Designing a nanobody against a Collinsella HPr domain-containing protein

The starting design is a 120-residue nanobody (VHH) that rests mainly on a helical patch of its target, an HPr domain-containing protein from Collinsella. All structures and outcomes here are computed, and none has been checked by experiment.

Target sequence: MITISHVILSPQGLHARPIAQLCRCALDHASAIAVATRGNEADARDMVALMGLDARAGDELIITVEGPDEEPCAAAVRELCATAL

Starting nanobody: QVQLQESGGGLVQAGGSLRLSCAASGRTSSINVMAWFRQTPGKEREFVAAIKLSSGGTLYADSVKGRLTISRGNAKNTVSLQMNVLKPDDTAVYYCAALERRGGRHRLYWGQGTQVTVSS

Co-folded model of the target and the binder:
């Protein structure tokens, strides 16, 4: 299990584009991706649940990656965080 | 309990338009997102669109390519789906969904669905 901490820098927060990117990343890997902030969590394959997190600029995301391909999956998540969040 | 009631489905010719509506009733205070899904026989339900009730922020599936628009209705906890330039491939049962957040958990409630049939 790999844990990633990221503070959202994008002024739009966790909006439609990064939600779609997270979901695509989760669908492209065998590992489970969970996204948590402010005491709420969502599976990254569930775009409606990610939207419901209501994560905004300045919020800390705690992202856990667990599965057989967790290393390349976590690398993809880190890249997504750096470029889109 | 949350109950969802869809309306506005029906038969329409290709190129036509329909407007679906959905109203949530019951214990709705913790509902923060409403959404539309659709399903054809033999396939899993497909996400179509979602909207945050507080902000109006929207999310769309790539498959609808800007032809479908979700919006909040005038009544509380009501959403609509404007469907333009309809294609036979849009034929499906359309389900309204509402996301409830309570504590650190969430639950998705479903309507009974409304049939949309697009003839060529």
């Amino acid at each position: 299990m790999i844990t990633i901490s990221h503070v959202i820098l994008s002024p739009q927060g966790l909006h439609a584009r990064p939600i779609a990117q997270l979901c695509r990343c989760a669908l492209d890997h065998a590992s489970a991706i969970a996204v948590a902030t402010r005491g709420n969590e969502a599976d990254a394959r569930d775009m409606v649940a990610l939207m419901g997190l209501d994560a905004r600029a300045g919020d800390e995301l705690i992202i856990t990656v667990e599965g057989p391909d967790e290393e390349p999956c976590a690398a993809a998540v880190r890249e997504l965080c750096a470029t889109a969040l | 309990q949350v109950q969802l009631q869809e309306s506005g489905g029906g038969l329409v010719q290709a190129g036509g338009s329909l407007r679906l509506s959905c109203a949530a009733s019951g214990r709705t205070s913790s509902i923060n997102v409403m959404a539309w899904f659709r399903q054809t026989p033999g396939k899993e339900r497909e996400f179509v669109a979602a909207i945050k009730l507080s902000s109006g922020g929207t999310l769309y599936a790539d498959s609808v390519k800007g032809r479908l628009t979700i919006s909040r209705g005038n009544a509380k906890n009501t959403v609509s789906l404007q469907m333009n330039v309809l294609k036979p491939d849009d034929t499906a049962v359309y389900y309204c969904a509402a996301l409830e957040r309570r504590g650190g958990r969430h639950r998705l409630y479903w309507g009974q669905g409304t049939q949309v049939t697009v003839s060529s």

Residues are numbered sequentially along each chain, without an antibody numbering scheme. The nanobody's V33, F37, F47, A50, K52, L59 and L99 together cover the target's A16, M47, V48 and M51. Around this nonpolar patch, its N32 and R101 hydrogen-bond to the backbone of target G52, its H106 does so to the backbone of target E41, and its K52 forms a salt bridge with target D54. Each round makes one mutation in the current lead, the best design so far.

1. What happens when N32S shortens a polar side chain in CDR1? Result: predicted binding is sharply reduced. N32 hydrogen-bonds to the backbone of target G52, whereas the serine variant has no reliable placement on the target. Serine can also form hydrogen bonds, but it probably lacks the reach for this one.

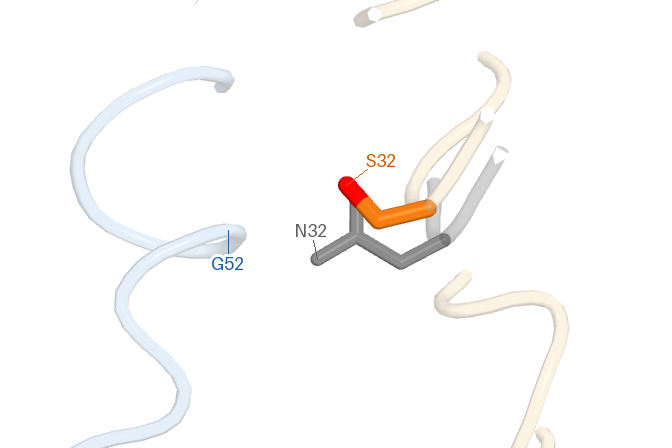
N32S near target G52, with the old side chain in gray, the new one in orange and target residues in blue. Here and below, any dashes link polar atoms that lie close in one sampled model; only those that persist from model to model count as bonds in the text.

2. How does L59A, in CDR2, compare with the starting design? Result: it scores far below it. Leucine lies against target A16, M47 and M51, and with alanine the complex cannot be modelled with confidence. A lone methyl group likely leaves much of this greasy surface uncovered.

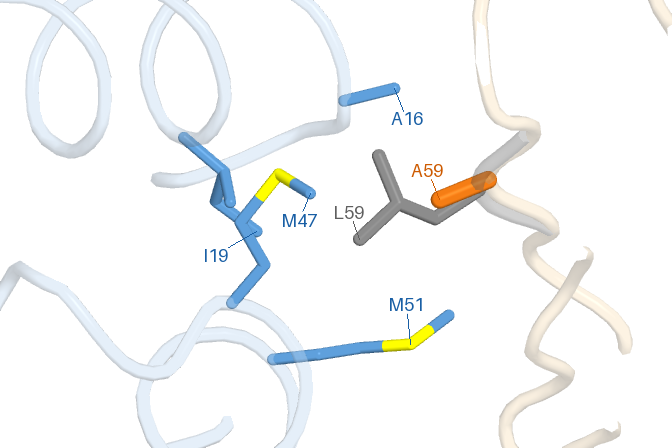
L59A overlaid on the earlier design's pose, beside target A16, I19, M47 and M51.

3. What does removing a CDR3 charge with R105Q do? Result: predicted binding is essentially unchanged, and the starting design stays. The arginine has no consistent partner, and glutamine only grazes target N40. The nanobody's V33 also loses its contact with target V48, at no evident cost. The charge at 105 seems to contribute little.

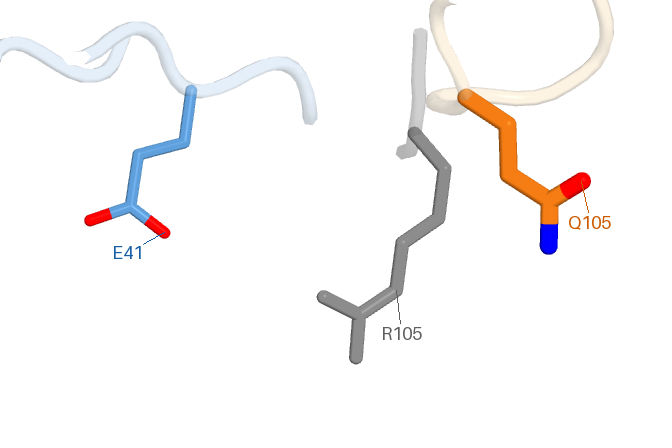
R105Q with target E41.

4. What follows when K52W exchanges a CDR2 lysine for an aromatic ring? Result: the variant is far inferior by the score. Lysine does two jobs, resting its hydrocarbon stem on target M51 and pairing its charge with target D54. Tryptophan cannot make that salt bridge and is much wider, and either difference could explain why no convincing pose emerges.

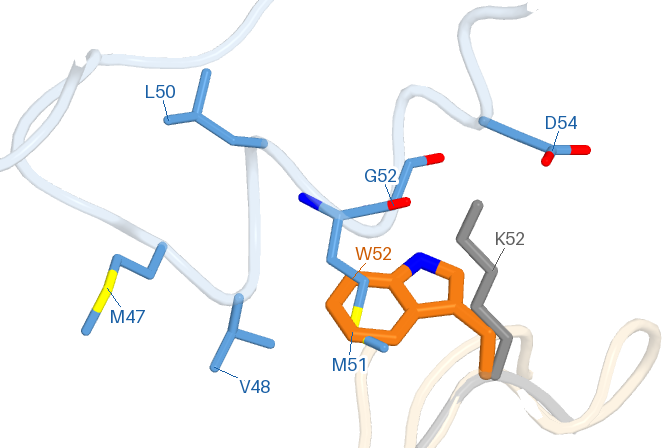
K52W laid onto the earlier design's pose, with target residues including M51 and D54.

5. How does the interface respond to V33M, a longer nonpolar side chain in CDR1? Result: predicted binding is greatly reduced. Valine nestles against target V48 and M51, while methionine leaves the docking uncertain. Both are hydrophobic, so the difficulty is probably shape, with this space suiting a short, branched residue.

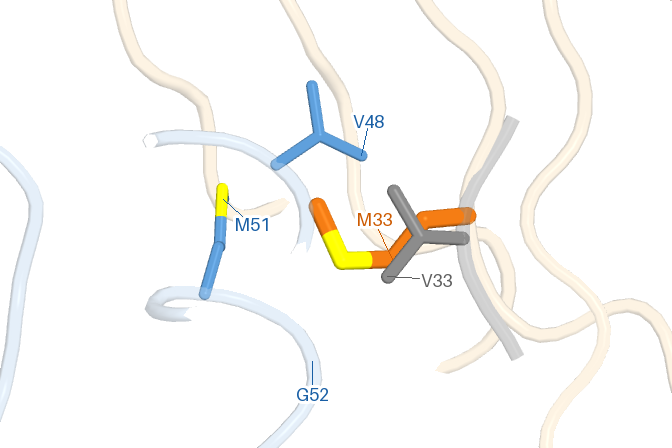
V33M beside target V48, M51 and G52.

6. What about proline in CDR2, through L59P? Result: this mutation scores far below the current lead. No dependable complex replaces the one in which leucine touches target A16, M47 and M51. Like alanine, proline lacks leucine's reach, and it may also distort the nanobody's backbone.

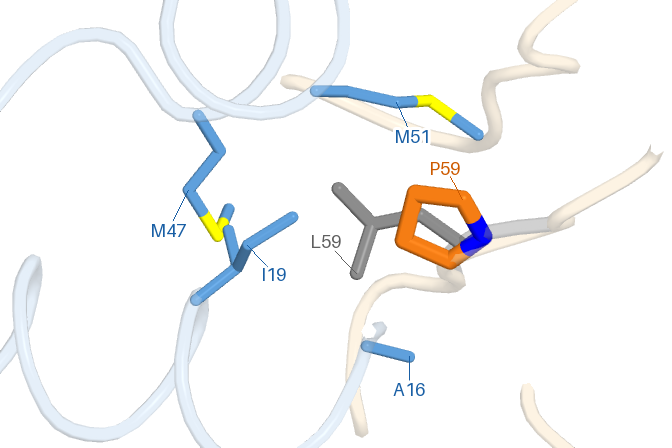
L59P superimposed on the earlier design's pose, near target A16, I19, M47 and M51.

7. Does trimming one carbon from CDR2 with I51V matter? Result: predicted binding stays about level, so the mutation is not kept. Isoleucine and valine each merely brush target M51. The position apparently supplies too little of the interface for this small change to register.

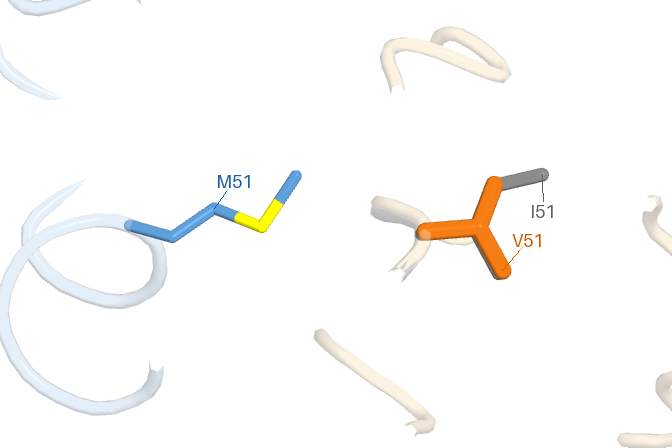
I51V next to target M51.

8. What comes of H106Q, which replaces a CDR3 ring with a flexible amide? Result: predicted binding is improved, and the variant becomes the current lead. Histidine hydrogen-bonds to the backbone of target E41, while glutamine bonds instead to the backbone of target A49. The flexible side chain may find a better fit against the helix. The gain comes even though the nanobody's V33 loses touch with target V48.

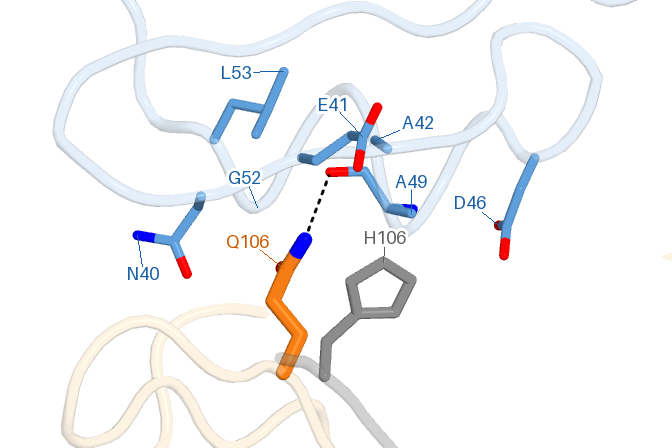
H106Q among target residues including N40, E41, A49 and G52.

9. What is the effect of swapping isomers in CDR3 with L99I? Result: the score puts it far below the current lead. Leucine presses on target V48, but the isoleucine variant finds no trustworthy binding position. Isoleucine branches closer to the backbone, which may spoil the fit or alter the loop. Equal size does not guarantee equal packing.

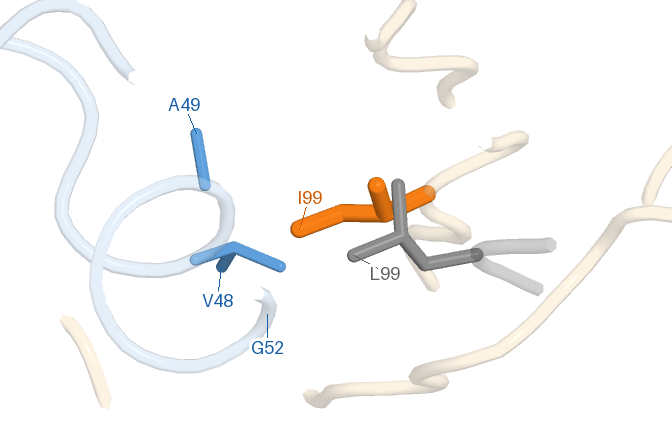
L99I with target V48, A49 and G52.

10. How does A50W, a large increase in size in CDR2, fare? Result: predicted binding is heavily reduced. Alanine sits against target M51 in the starting complex, and with tryptophan no pose is well supported. The two proteins probably approach too closely here to admit a double ring.

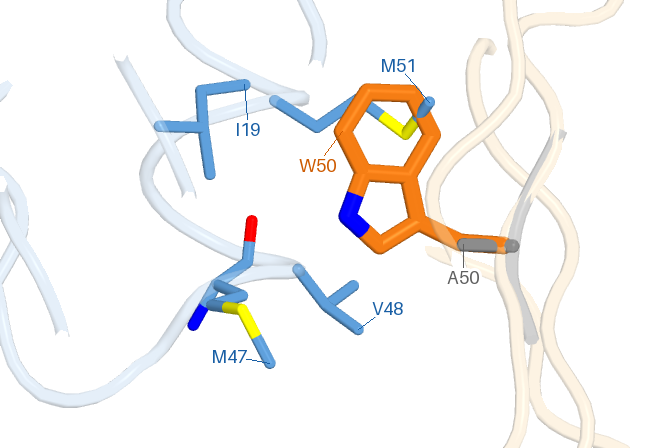
A50W placed on the earlier design's pose, beside target I19, M47, V48 and M51.

11. What does an aromatic side chain do in CDR3, with L108Y? Result: the variant is superior by the score and takes over as the current lead. Leucine hardly reaches target V48, whereas tyrosine packs against V48 and D46 and hydrogen-bonds to D46. Its ring and hydroxyl seem well matched to a place where nonpolar surface meets an acidic residue. Elsewhere, the nanobody's A35 meets target V48 and its G104 gains backbone-to-backbone hydrogen bonds with target G39 and E41, while its R101 stops packing on target N40. Some of the benefit may come from this wider adjustment.

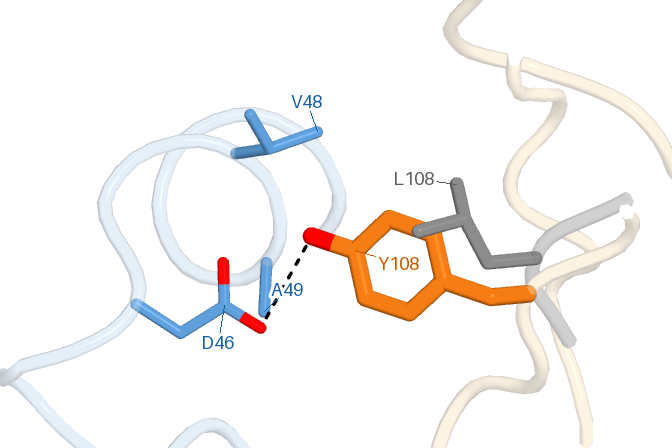
L108Y beside target D46, V48 and A49.

12. What happens when L59K brings a charge into CDR2? Result: predicted binding is reduced by a wide margin. In the current lead, leucine contacts target A16, I19 and M47, and with lysine the placement becomes unreliable. Lysine is long enough, but these nonpolar neighbors offer nothing to balance its charge, which is probably costly to bury.

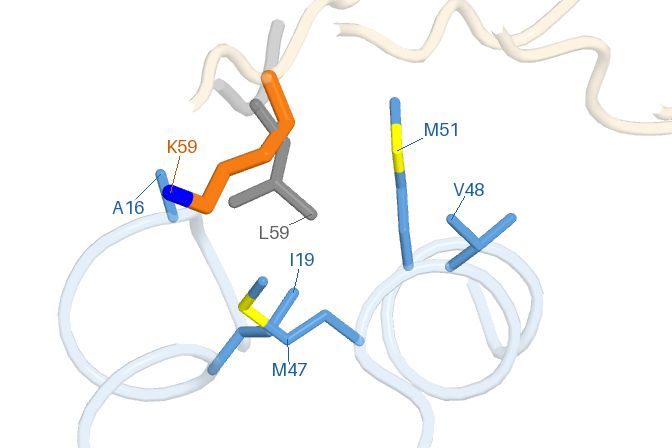
L59K near target A16, I19, M47, V48 and M51.

13. What does the extra methyl group of G104A do in CDR3? Result: it scores about even with the current lead, which stays. Glycine's backbone bonds to the backbones of target G39 and E41. Alanine keeps the E41 bond and trades the other for one to target N40. The nanobody's R101, R105 and Q106 also gain contacts with N40, yet these additions bring no clear predicted benefit.

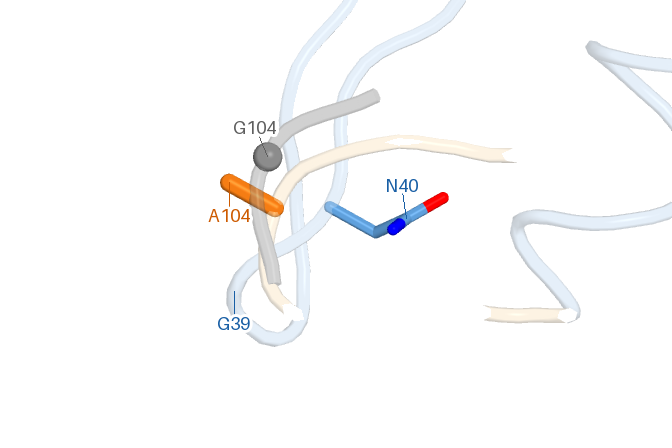
G104A with target G39 and N40.

14. How does R101Y, replacing a charged CDR3 residue with an aromatic one, compare? Result: it scores above the current lead and replaces it. Arginine hydrogen-bonds to the backbones of target G52 and L53. Tyrosine instead lies across target N40, G52 and L53 and bonds to the backbone of target A49, so it plausibly helps by covering more surface while keeping a polar anchor. The nanobody's Q106 now packs on target A49, giving up its hydrogen bond there and its contact with target G52. Its V33 regains target V48, and its G104 loses the bond to target G39.

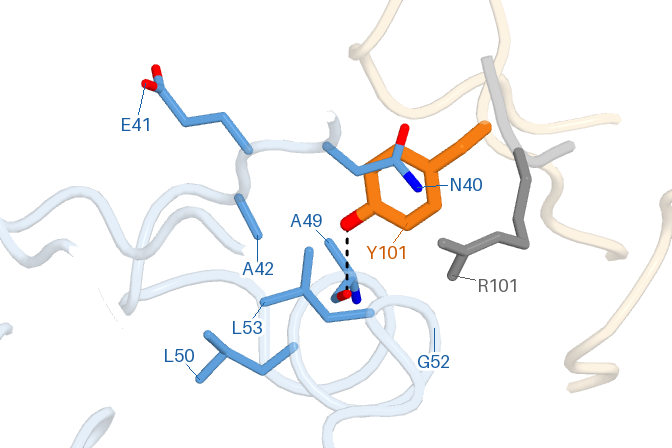
R101Y among target residues including N40, A49, G52 and L53.

15. What does the isomer swap L59I do in CDR2? Result: predicted binding is effectively unchanged, and leucine is retained. Leucine here touches target A16 and M47, and isoleucine reaches I19 and M51 as well. Taken with alanine, proline and lysine, this suggests that position 59 needs a sizeable nonpolar side chain but is flexible about its branching.

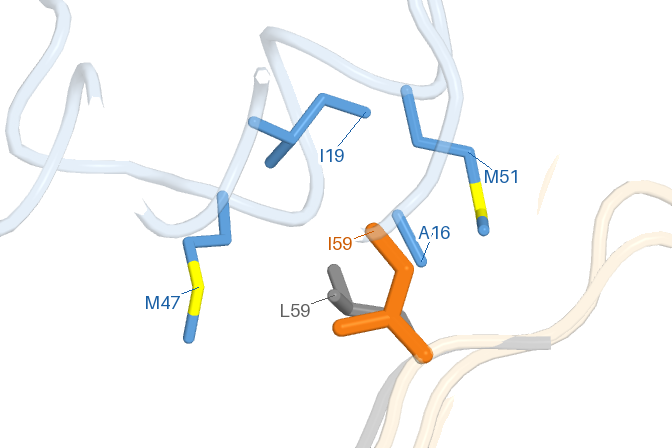
L59I beside target A16, I19, M47 and M51.

16. What does R105F, a nonpolar ring in CDR3, contribute? Result: the variant is neither superior nor inferior by the score, and it is not carried forward. Arginine only skims target E41, while phenylalanine packs against it. As with glutamine earlier, the side chain at this peripheral position appears to matter little.

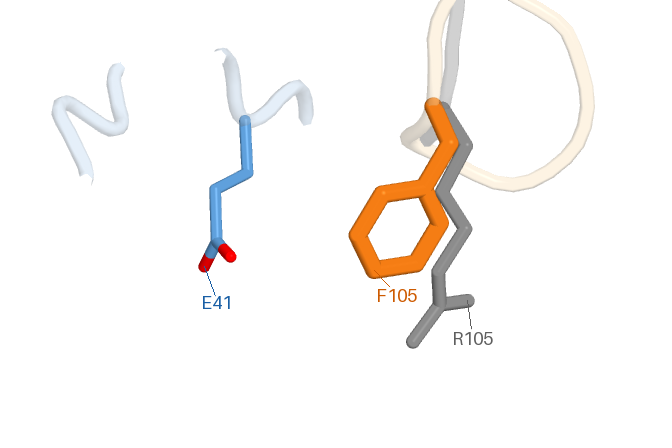
R105F next to target E41.

The best design overall is the one from round 14, carrying H106Q, L108Y and R101Y, all in CDR3. It scores far above the starting design, and its interface is predicted with confidence.

Final nanobody: QVQLQESGGGLVQAGGSLRLSCAASGRTSSINVMAWFRQTPGKEREFVAAIKLSSGGTLYADSVKGRLTISRGNAKNTVSLQMNVLKPDDTAVYYCAALEYRGGRQRYYWGQGTQVTVSS

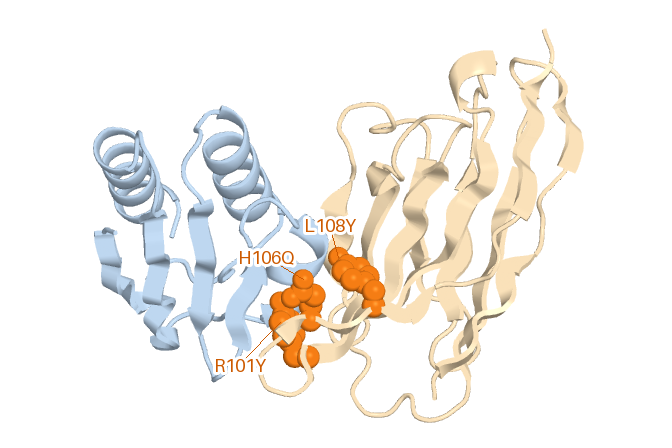
The whole final complex, with the target in pale blue, the nanobody in pale orange and the side chains that differ from the start as orange spheres.

What does this target want from a binder? The predictions favor a close nonpolar fit over its A16, M47, V48 and M51. On the nanobody, that means compact valine at 33, small alanine at 50, leucine at 99, and leucine or isoleucine at 59, alongside the framework's F37 and F47. They also favor keeping N32 for the backbone of target G52 and K52 for the charge of target D54.

Around that core, the predictions favor nanobody tyrosines that both pack and hydrogen-bond, Y108 at target D46 and V48 and Y101 between target N40 and the helix, with glutamine at 106 beside target A49. Nanobody positions 51, 104 and 105 tolerate the mutations tried without gaining from them. The changes they disfavor are extra bulk at 33 or 50, a shorter side chain at 32, tryptophan at 52, altered branching at 99, and a small, backbone-constraining or charged residue at 59.